# Substitutions in a minibinder against the HicA toxin

The target is HicA, the toxin of a toxin-antitoxin system from Mycobacteriales.

Target sequence: MGGSDYKKRLKNLIAAAEKENWTVSKTGGGHWKFVPADKTKDIVHAPATSSDRRGVANVEADLKRSGLEL

Starting minibinder sequence: SLSKKEIVNRIMNIFFGGRKKEEKRIRKIVSDAYDIFKSEIEYLPDITGDELFRKMRASSAIGAAIKRALFNSEDDFKRFIAEFVRLINQ

This is the structural model for those sequences.
């Protein structure tokens, strides 16, 4: 239900971050790490899966706070 | 300095010693939390437990996920994070 939609939308956010020269990696334990291009900003972690339909909105908010243009 | 296994074991004993039926599930979440908090500390080595808690509390996608999975109380989540920071920096 929400999990496959979350993965698709998360992939789009990963692509957007990489386009803006962020470093994105999948770490052990099934989560993603977004390191901002602007090193004065905090890193963002995102879970690999989420059943919460607001999960993408939470990740988007974190990424915007760290300077990603969306 | 303590290994990841030793830190996870200590956290399990301090916060989850009475939850034996759920131990496997909880241990995975605690192990994942270690990776996240270790990464945060490596990025900002001077970060305090209180500062990391504030980052992980309300607006963090991953912080909210961890809290919802393990805790009913903000205070317990705060102590969990503080203990991780203490043990990782030991």
């Amino acid at each position: 239900m929400g999990g496959s939609d979350y993965k698709k939308r998360l992939k789009n956010l990963i692509a957007a971050a990489e386009k803006e020269n962020w470093t994105v990696s999948k770490t052990g334990g099934g989560h993603w790490k977004f390191v901002p291009a602007d090193k004065t900003k905090d890193i963002v972690h995102a879970p690999a899966t989420s059943s919460d339909r607001r999960g993408v909105a939470n990740v988007e908010a974190d990424l915007k706070r760290s300077g990603l243009e969306l | 300095s303590l290994s990841k296994k030793e830190i996870v074991n200590r956290i399990m004993n301090i916060f989850f010693g009475g939850r034996k039926k759920e131990e496997k599930r909880i241990r995975k979440i605690v192990s994942d939390a270690y990776d996240i908090f270790k990464s945060e500390i490596e990025y900002l080595p001077d970060i305090t437990g209180d500062e990391l808690f504030r980052k992980m509390r309300a607006s963090s996608a991953i912080g909210a996920a961890i809290k919802r999975a393990l805790f009913n109380s903000e205070d317990d989540f705060k102590r969990f994070i503080a203990e991780f920071v203490r043990l990782i920096n030991q």

All structures and effects on binding described here are computed, not measured.

## Candidate 1: A58R and S60E

In the starting binder, Ala58 on helix 3 has no lasting target contact, and Ser60 in the following loop only grazes the target's Asp62. Substituting both gives a predicted gain, and this candidate becomes the template, the design on which further substitutions are made.

Arg58 forms a salt bridge with target Asp42 and hydrogen-bonds through its backbone to target Arg65. Glu60 meets three target residues: it rests on Asn58, makes a salt bridge with Arg65 and bonds through its backbone to Asp62. Pairing opposite charges probably helps, though neither substitution can be credited alone.

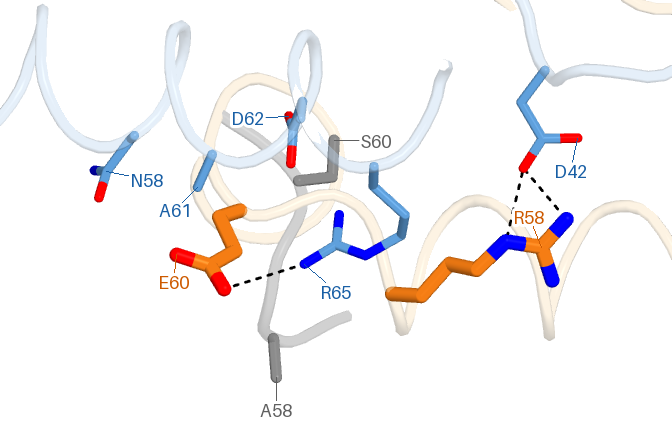
A58R and S60E, with old side chains in gray, new ones in orange and target residues, including Asp42, Asn58, Asp62 and Arg65, in blue. Each close-up shows one of several predicted models, with close polar atoms joined by dashes; only those that persist from model to model count as bonds in the text.

## Candidate 2: E60R and A61H

Two binder loop residues change: Glu60, the partner of target Arg65, and Ala61, which lies against target Asn58 and Val59 and bonds through its backbone to Asp62. Predicted binding is much weaker than the template's.

Arg60 only brushes Asn58, while His61 contacts target Pro47 and Asn58. The salt bridge and both backbone bonds to Asp62 disappear. A positive charge near Arg65 and a bulky ring in place of a methyl group could each unseat the loop.

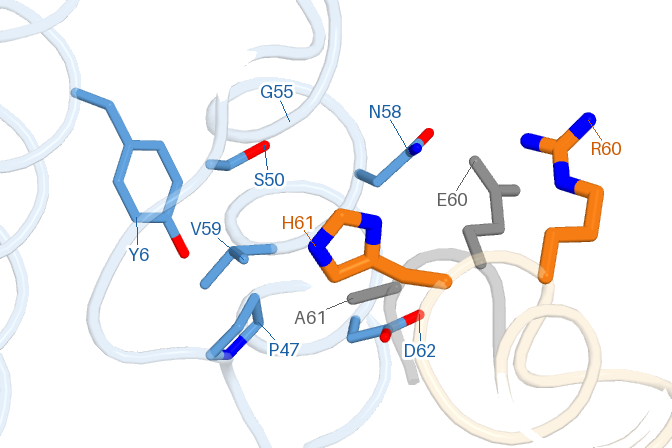
E60R and A61H beside target Pro47, Asn58, Val59 and Asp62.

## Candidate 3: D35S and E40M

On binder helix 2, Asp35 skims the target's Gly28 and Gly29, while Glu40 leans on target Ile43 and hydrogen-bonds to His45. The pair of substitutions brings a predicted loss and is dropped.

Met40 lies against His45 without that hydrogen bond, and Ser35 hardly reaches Gly28. Binder Ser39 also switches its hydrogen bond from target Lys33 to His45. The cost may come from this rearrangement or from removing the acidic groups.

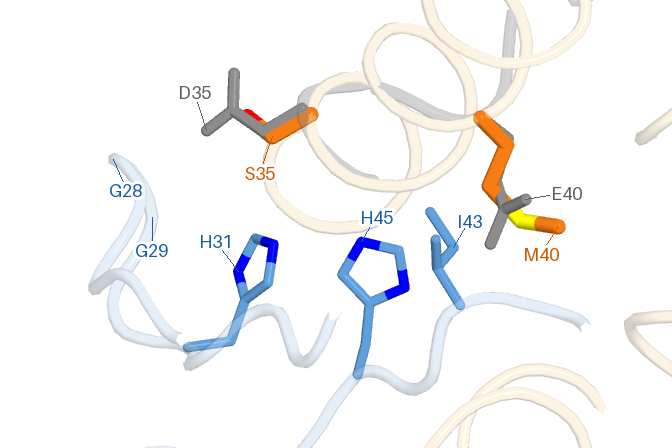
D35S and E40M with target Gly28, Gly29, His31, Ile43 and His45.

## Candidate 4: E40S

Here binder Glu40, with its contacts to target Ile43 and His45, is substituted alone. Predicted binding is essentially unchanged, and the template keeps glutamate.

Ser40 makes only glancing contact with either residue, but binder Ser39 takes up a hydrogen bond to His45, possibly compensating. The glutamate thus appears dispensable, suggesting that the previous loss comes from introducing methionine, replacing Asp35, or both.

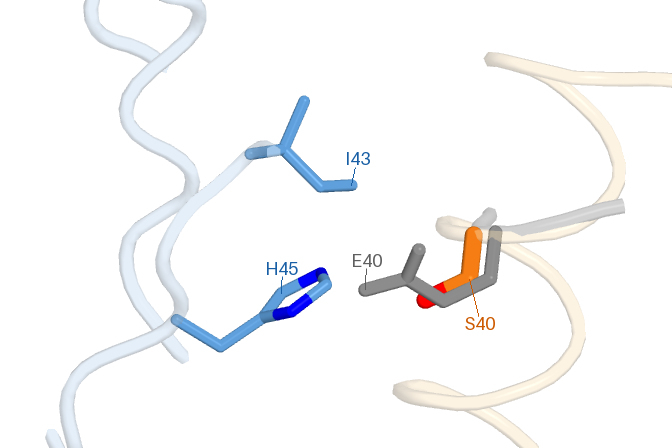
E40S next to target Ile43 and His45.

## Candidate 5: A61K

Lysine replaces the binder's Ala61, the loop residue that sits against target Asn58 and Val59 with its backbone bonded to Asp62. The result is a large predicted loss.

The binder cannot be placed reliably on the target, so there are no new contacts to interpret. Most plausibly, a long, charged side chain does not fit the space that alanine occupies.

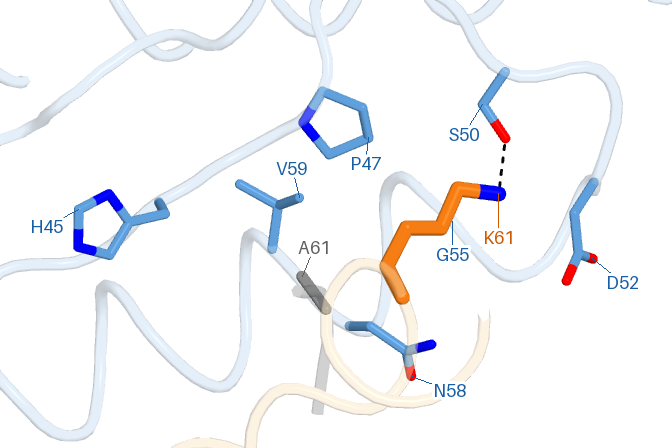
A61K among target residues including Pro47, Asn58 and Val59.

## Candidate 6: E40P and I62H

Binder Glu40 contacts target Ile43 and His45 from helix 2, and the loop's Ile62 nestles against target His31, His45, Ala46 and Pro47. With both substituted, predicted binding is far weaker.

Again no dependable bound structure emerges. Proline lacks the backbone hydrogen that a helix uses for bonding, and histidine puts a polar ring where a hydrophobic side chain fits. Either could be responsible.

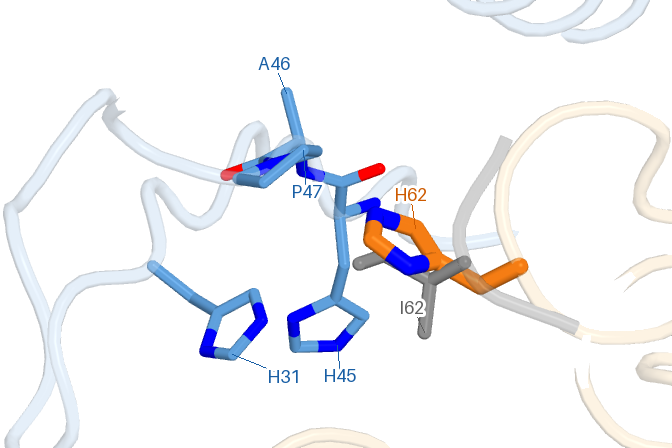
I62H with target His31, His45, Ala46 and Pro47.

## Candidate 7: S39Y and R68Y

Tyrosines replace binder Ser39, which hydrogen-bonds to target Lys33 from helix 2, and Arg68 on helix 4, which in this template just reaches target Asp52. A large predicted loss follows.

Tyr39 presses on target Lys33 and Ile43 without the hydrogen bond, and Tyr68 finds no stable partner. Binder Glu40 loses its contact with Ile43, and binder Glu60 sits near the like charge of target Asp62. The bulk at position 39 may shift the binder, although removing Arg68 could also contribute.

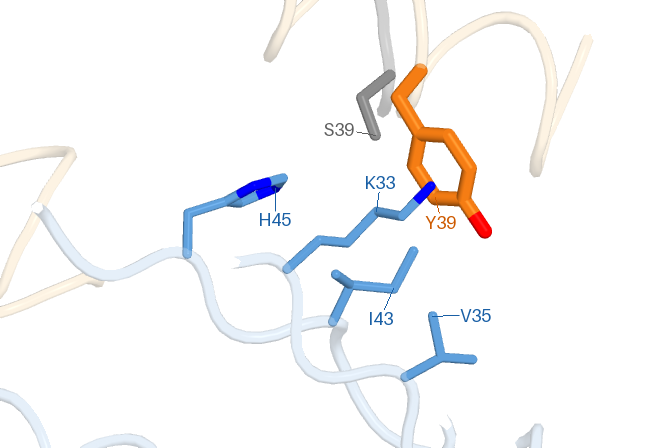
S39Y near target Lys33, Val35, Ile43 and His45.

## Candidate 8: D32Q and D35N

Two acids on binder helix 2 become neutral amides: Asp32, which rests on target His31, and Asp35, which lightly touches target Gly28 and Gly29. Predicted binding is weaker, so both acids stay.

Gln32 hydrogen-bonds to the backbone of Gly29, and Asn35 to that of Gly28. These new bonds do not explain the loss. Giving up the His31 contact or the negative charge may outweigh them; the latter would also fit candidate 3, which likewise removes Asp35.

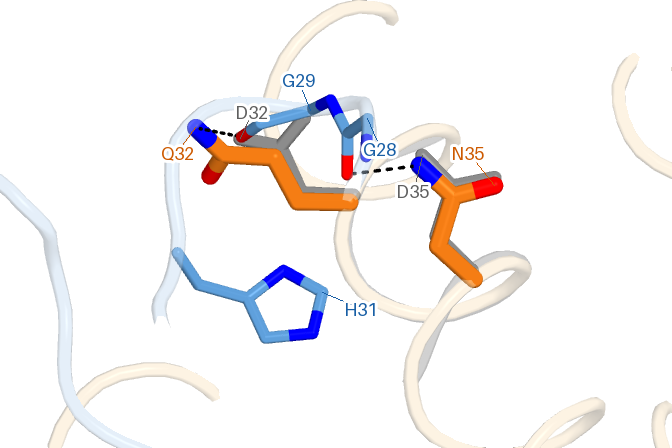
D32Q and D35N alongside target Gly28, Gly29 and His31.

## Candidate 9: Y43F and A61G

Tyr43 on binder helix 2 hydrogen-bonds to the backbone of target Lys39 and Lys41 and lies against target Ile43. Binder Ala61 contacts target Asn58 and Val59. Trimming both side chains makes predicted binding much weaker.

Phe43 still meets Ile43 but, lacking a hydroxyl, loses the hydrogen bonds. Gly61 keeps its backbone bond to target Asp62 but loses alanine's packing and may loosen the loop. At least one of these small groups probably matters a great deal.

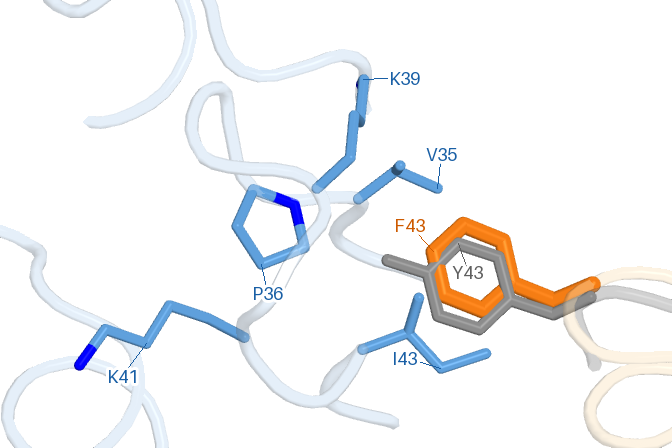
Y43F with target Val35, Pro36, Lys39, Lys41 and Ile43.

## Candidate 10: I62L

Binder Ile62, seated against target His31, His45, Ala46 and Pro47, is exchanged for its isomer leucine. This single substitution produces a large predicted loss.

Leu62 touches the same residues, so the contacts alone do not account for it. Shape is the likely cause: isoleucine branches next to the backbone and leucine one carbon farther out, which can alter both the fit and the loop's preferred conformation.

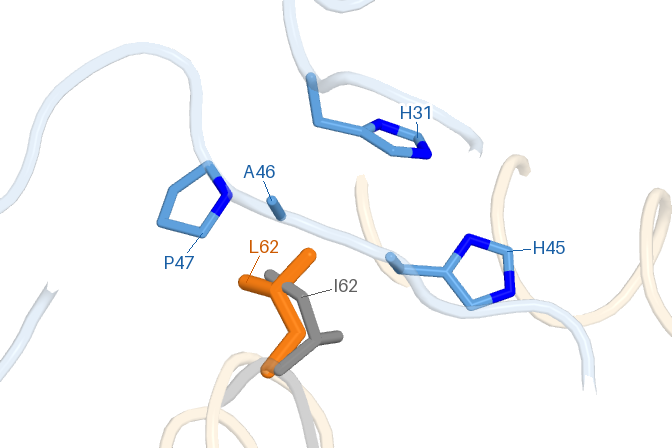
I62L against target His31, His45, Ala46 and Pro47.

## Candidate 11: E40W

Tryptophan takes the place of binder Glu40, which touches target Ile43 and hydrogen-bonds to His45. Predicted binding is stronger, and E40W joins A58R and S60E in the template.

Trp40 spreads over target Asp42 and Ile43. Along the same helix, Asp35 settles on target Gly28, Ser39 adds a hydrogen bond to His45, and Tyr43 gains contact with Asp42. The broad ring and a better-seated helix probably outweigh the hydrogen bonds that binder Lys55 and Ser59 lose.

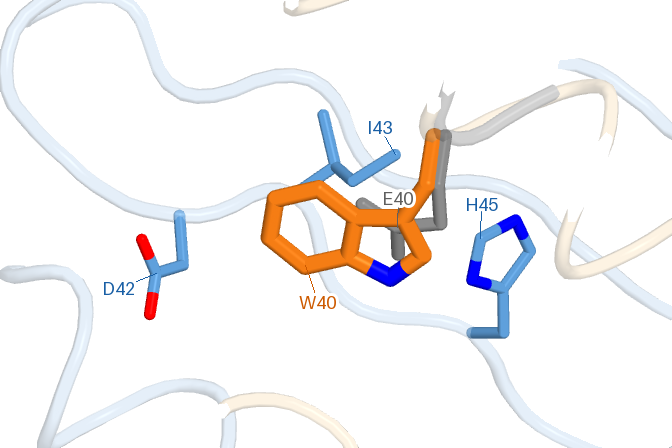
E40W beside target Asp42, Ile43 and His45.

## Candidate 12: W40Y

The binder's new Trp40, covering target Asp42 and Ile43, is changed to tyrosine. This gives a predicted loss, and tryptophan stays.

Tyr40 hydrogen-bonds to the backbone of Ile43 and contacts target Ile43 and His45, but no longer covers Asp42. Binder Ser39 also loses its bond to target Lys33. Tryptophan's larger surface seems to suit this site better than a smaller ring with a hydroxyl.

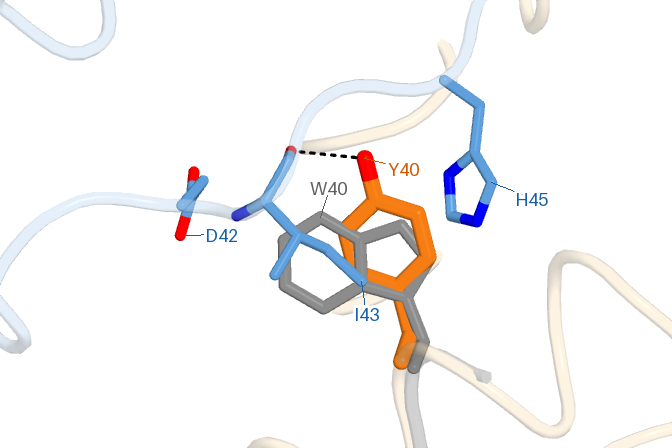
W40Y with target Asp42, Ile43 and His45.

## Candidate 13: K55R and K78R

In the current template, Lys55 on helix 3 lies against target Asp42 and forms a salt bridge with it, while Lys78 on helix 5 has no persistent target contact. Turning both into arginine leaves predicted binding about the same, and neither substitution is kept.

Arg55 reproduces the interactions with Asp42, and Arg78 remains unengaged. Either positive side chain appears able to serve at position 55.

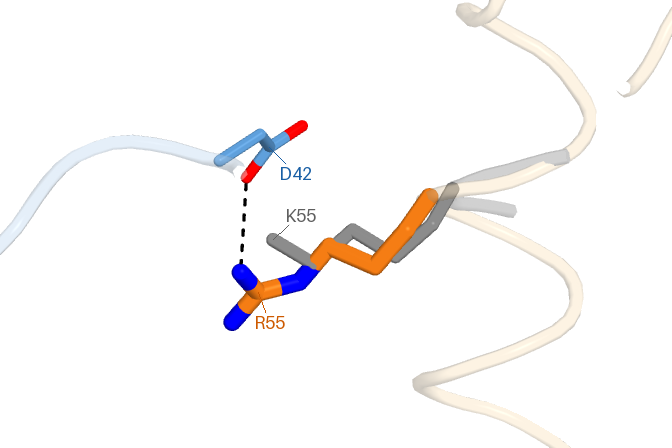
K55R next to target Asp42.

## Candidate 14: R86A

Arg86 on binder helix 5, which makes no sustained contact with the target, is cut back to alanine. There is no appreciable predicted gain or loss, so the template stands.

Ala86 has no target partner either, and the position probably lies too far from the interface to matter.

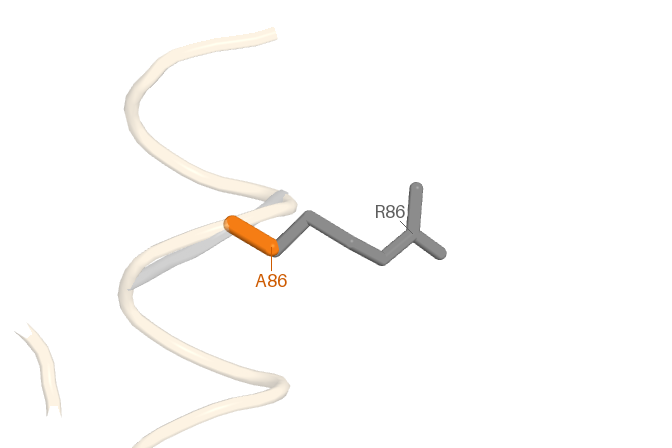
R86A, with no target residue close enough to be drawn.

## Candidate 15: K55R

Binder Lys55, paired with target Asp42, now becomes arginine on its own. Predicted binding holds about level, and lysine is retained.

Arg55 keeps the salt bridge, although neither it nor binder Tyr43 now packs against Asp42, and binder Ser39 loses its bond to target Lys33. As in candidate 13, preserving the charge pair seems sufficient.

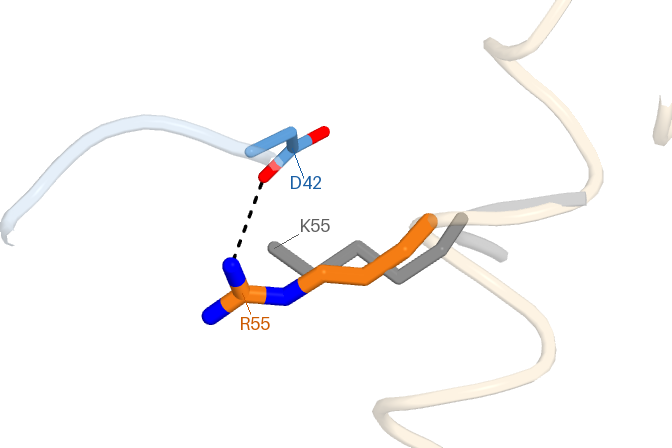
The single substitution K55R with target Asp42.

## Candidate 16: R57K

Lysine replaces Arg57, a residue on binder helix 3 with no regular target partner. The substitution is roughly neutral for predicted binding and is not carried forward.

Lys57 also stays out of steady contact, which likely explains the tolerance. Binder Ser39 again loses its bond to target Lys33, at no evident cost.

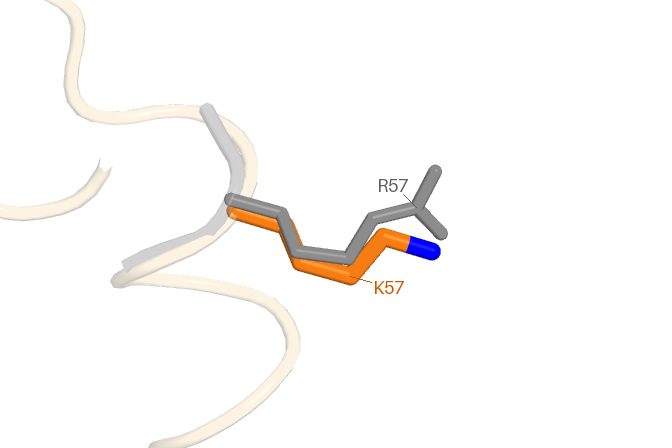
R57K, with no target residue near enough to show.

## The final design

The best design is candidate 11, carrying A58R, S60E and E40W. Its predicted binding is much stronger than the starting design's, and its interface is modelled with confidence.

Final sequence: SLSKKEIVNRIMNIFFGGRKKEEKRIRKIVSDAYDIFKSWIEYLPDITGDELFRKMRRSEAIGAAIKRALFNSEDDFKRFIAEFVRLINQ

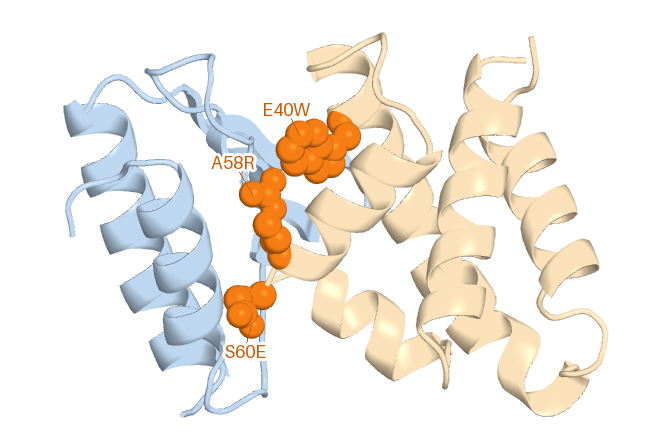
The whole final complex, with the target in pale blue, the binder in pale orange and the side chains from E40W, A58R and S60E as orange spheres.

## What HicA wants from a binder

The predictions favor a closely fitted binder loop, with a small alanine at position 61 against target Asn58 and Val59, and isoleucine at 62 against target His31, His45, Ala46 and Pro47. Every candidate that alters either shows a large predicted loss, including A61K and I62L on their own.

On helix 2, they favor tryptophan at position 40 over target Asp42 and Ile43. They also support keeping a hydrogen-bonding tyrosine at 43, a small polar serine at 39 and acids at 32 and 35, though that evidence comes from paired substitutions.

Around this core, the preferred design has Arg58 and either lysine or arginine at 55 facing target Asp42, and Arg68 facing target Asp52. Glu60, introduced together with Arg58, lies against target Asn58 and Asp62, although its salt bridge to Arg65 is absent from the final model. Binder positions 57, 78 and 86 tolerate the substitutions tried but offer no predicted gain.

The predictions argue against crowding position 61, reshaping position 62, or trading existing packing and charge for a new hydrogen bond.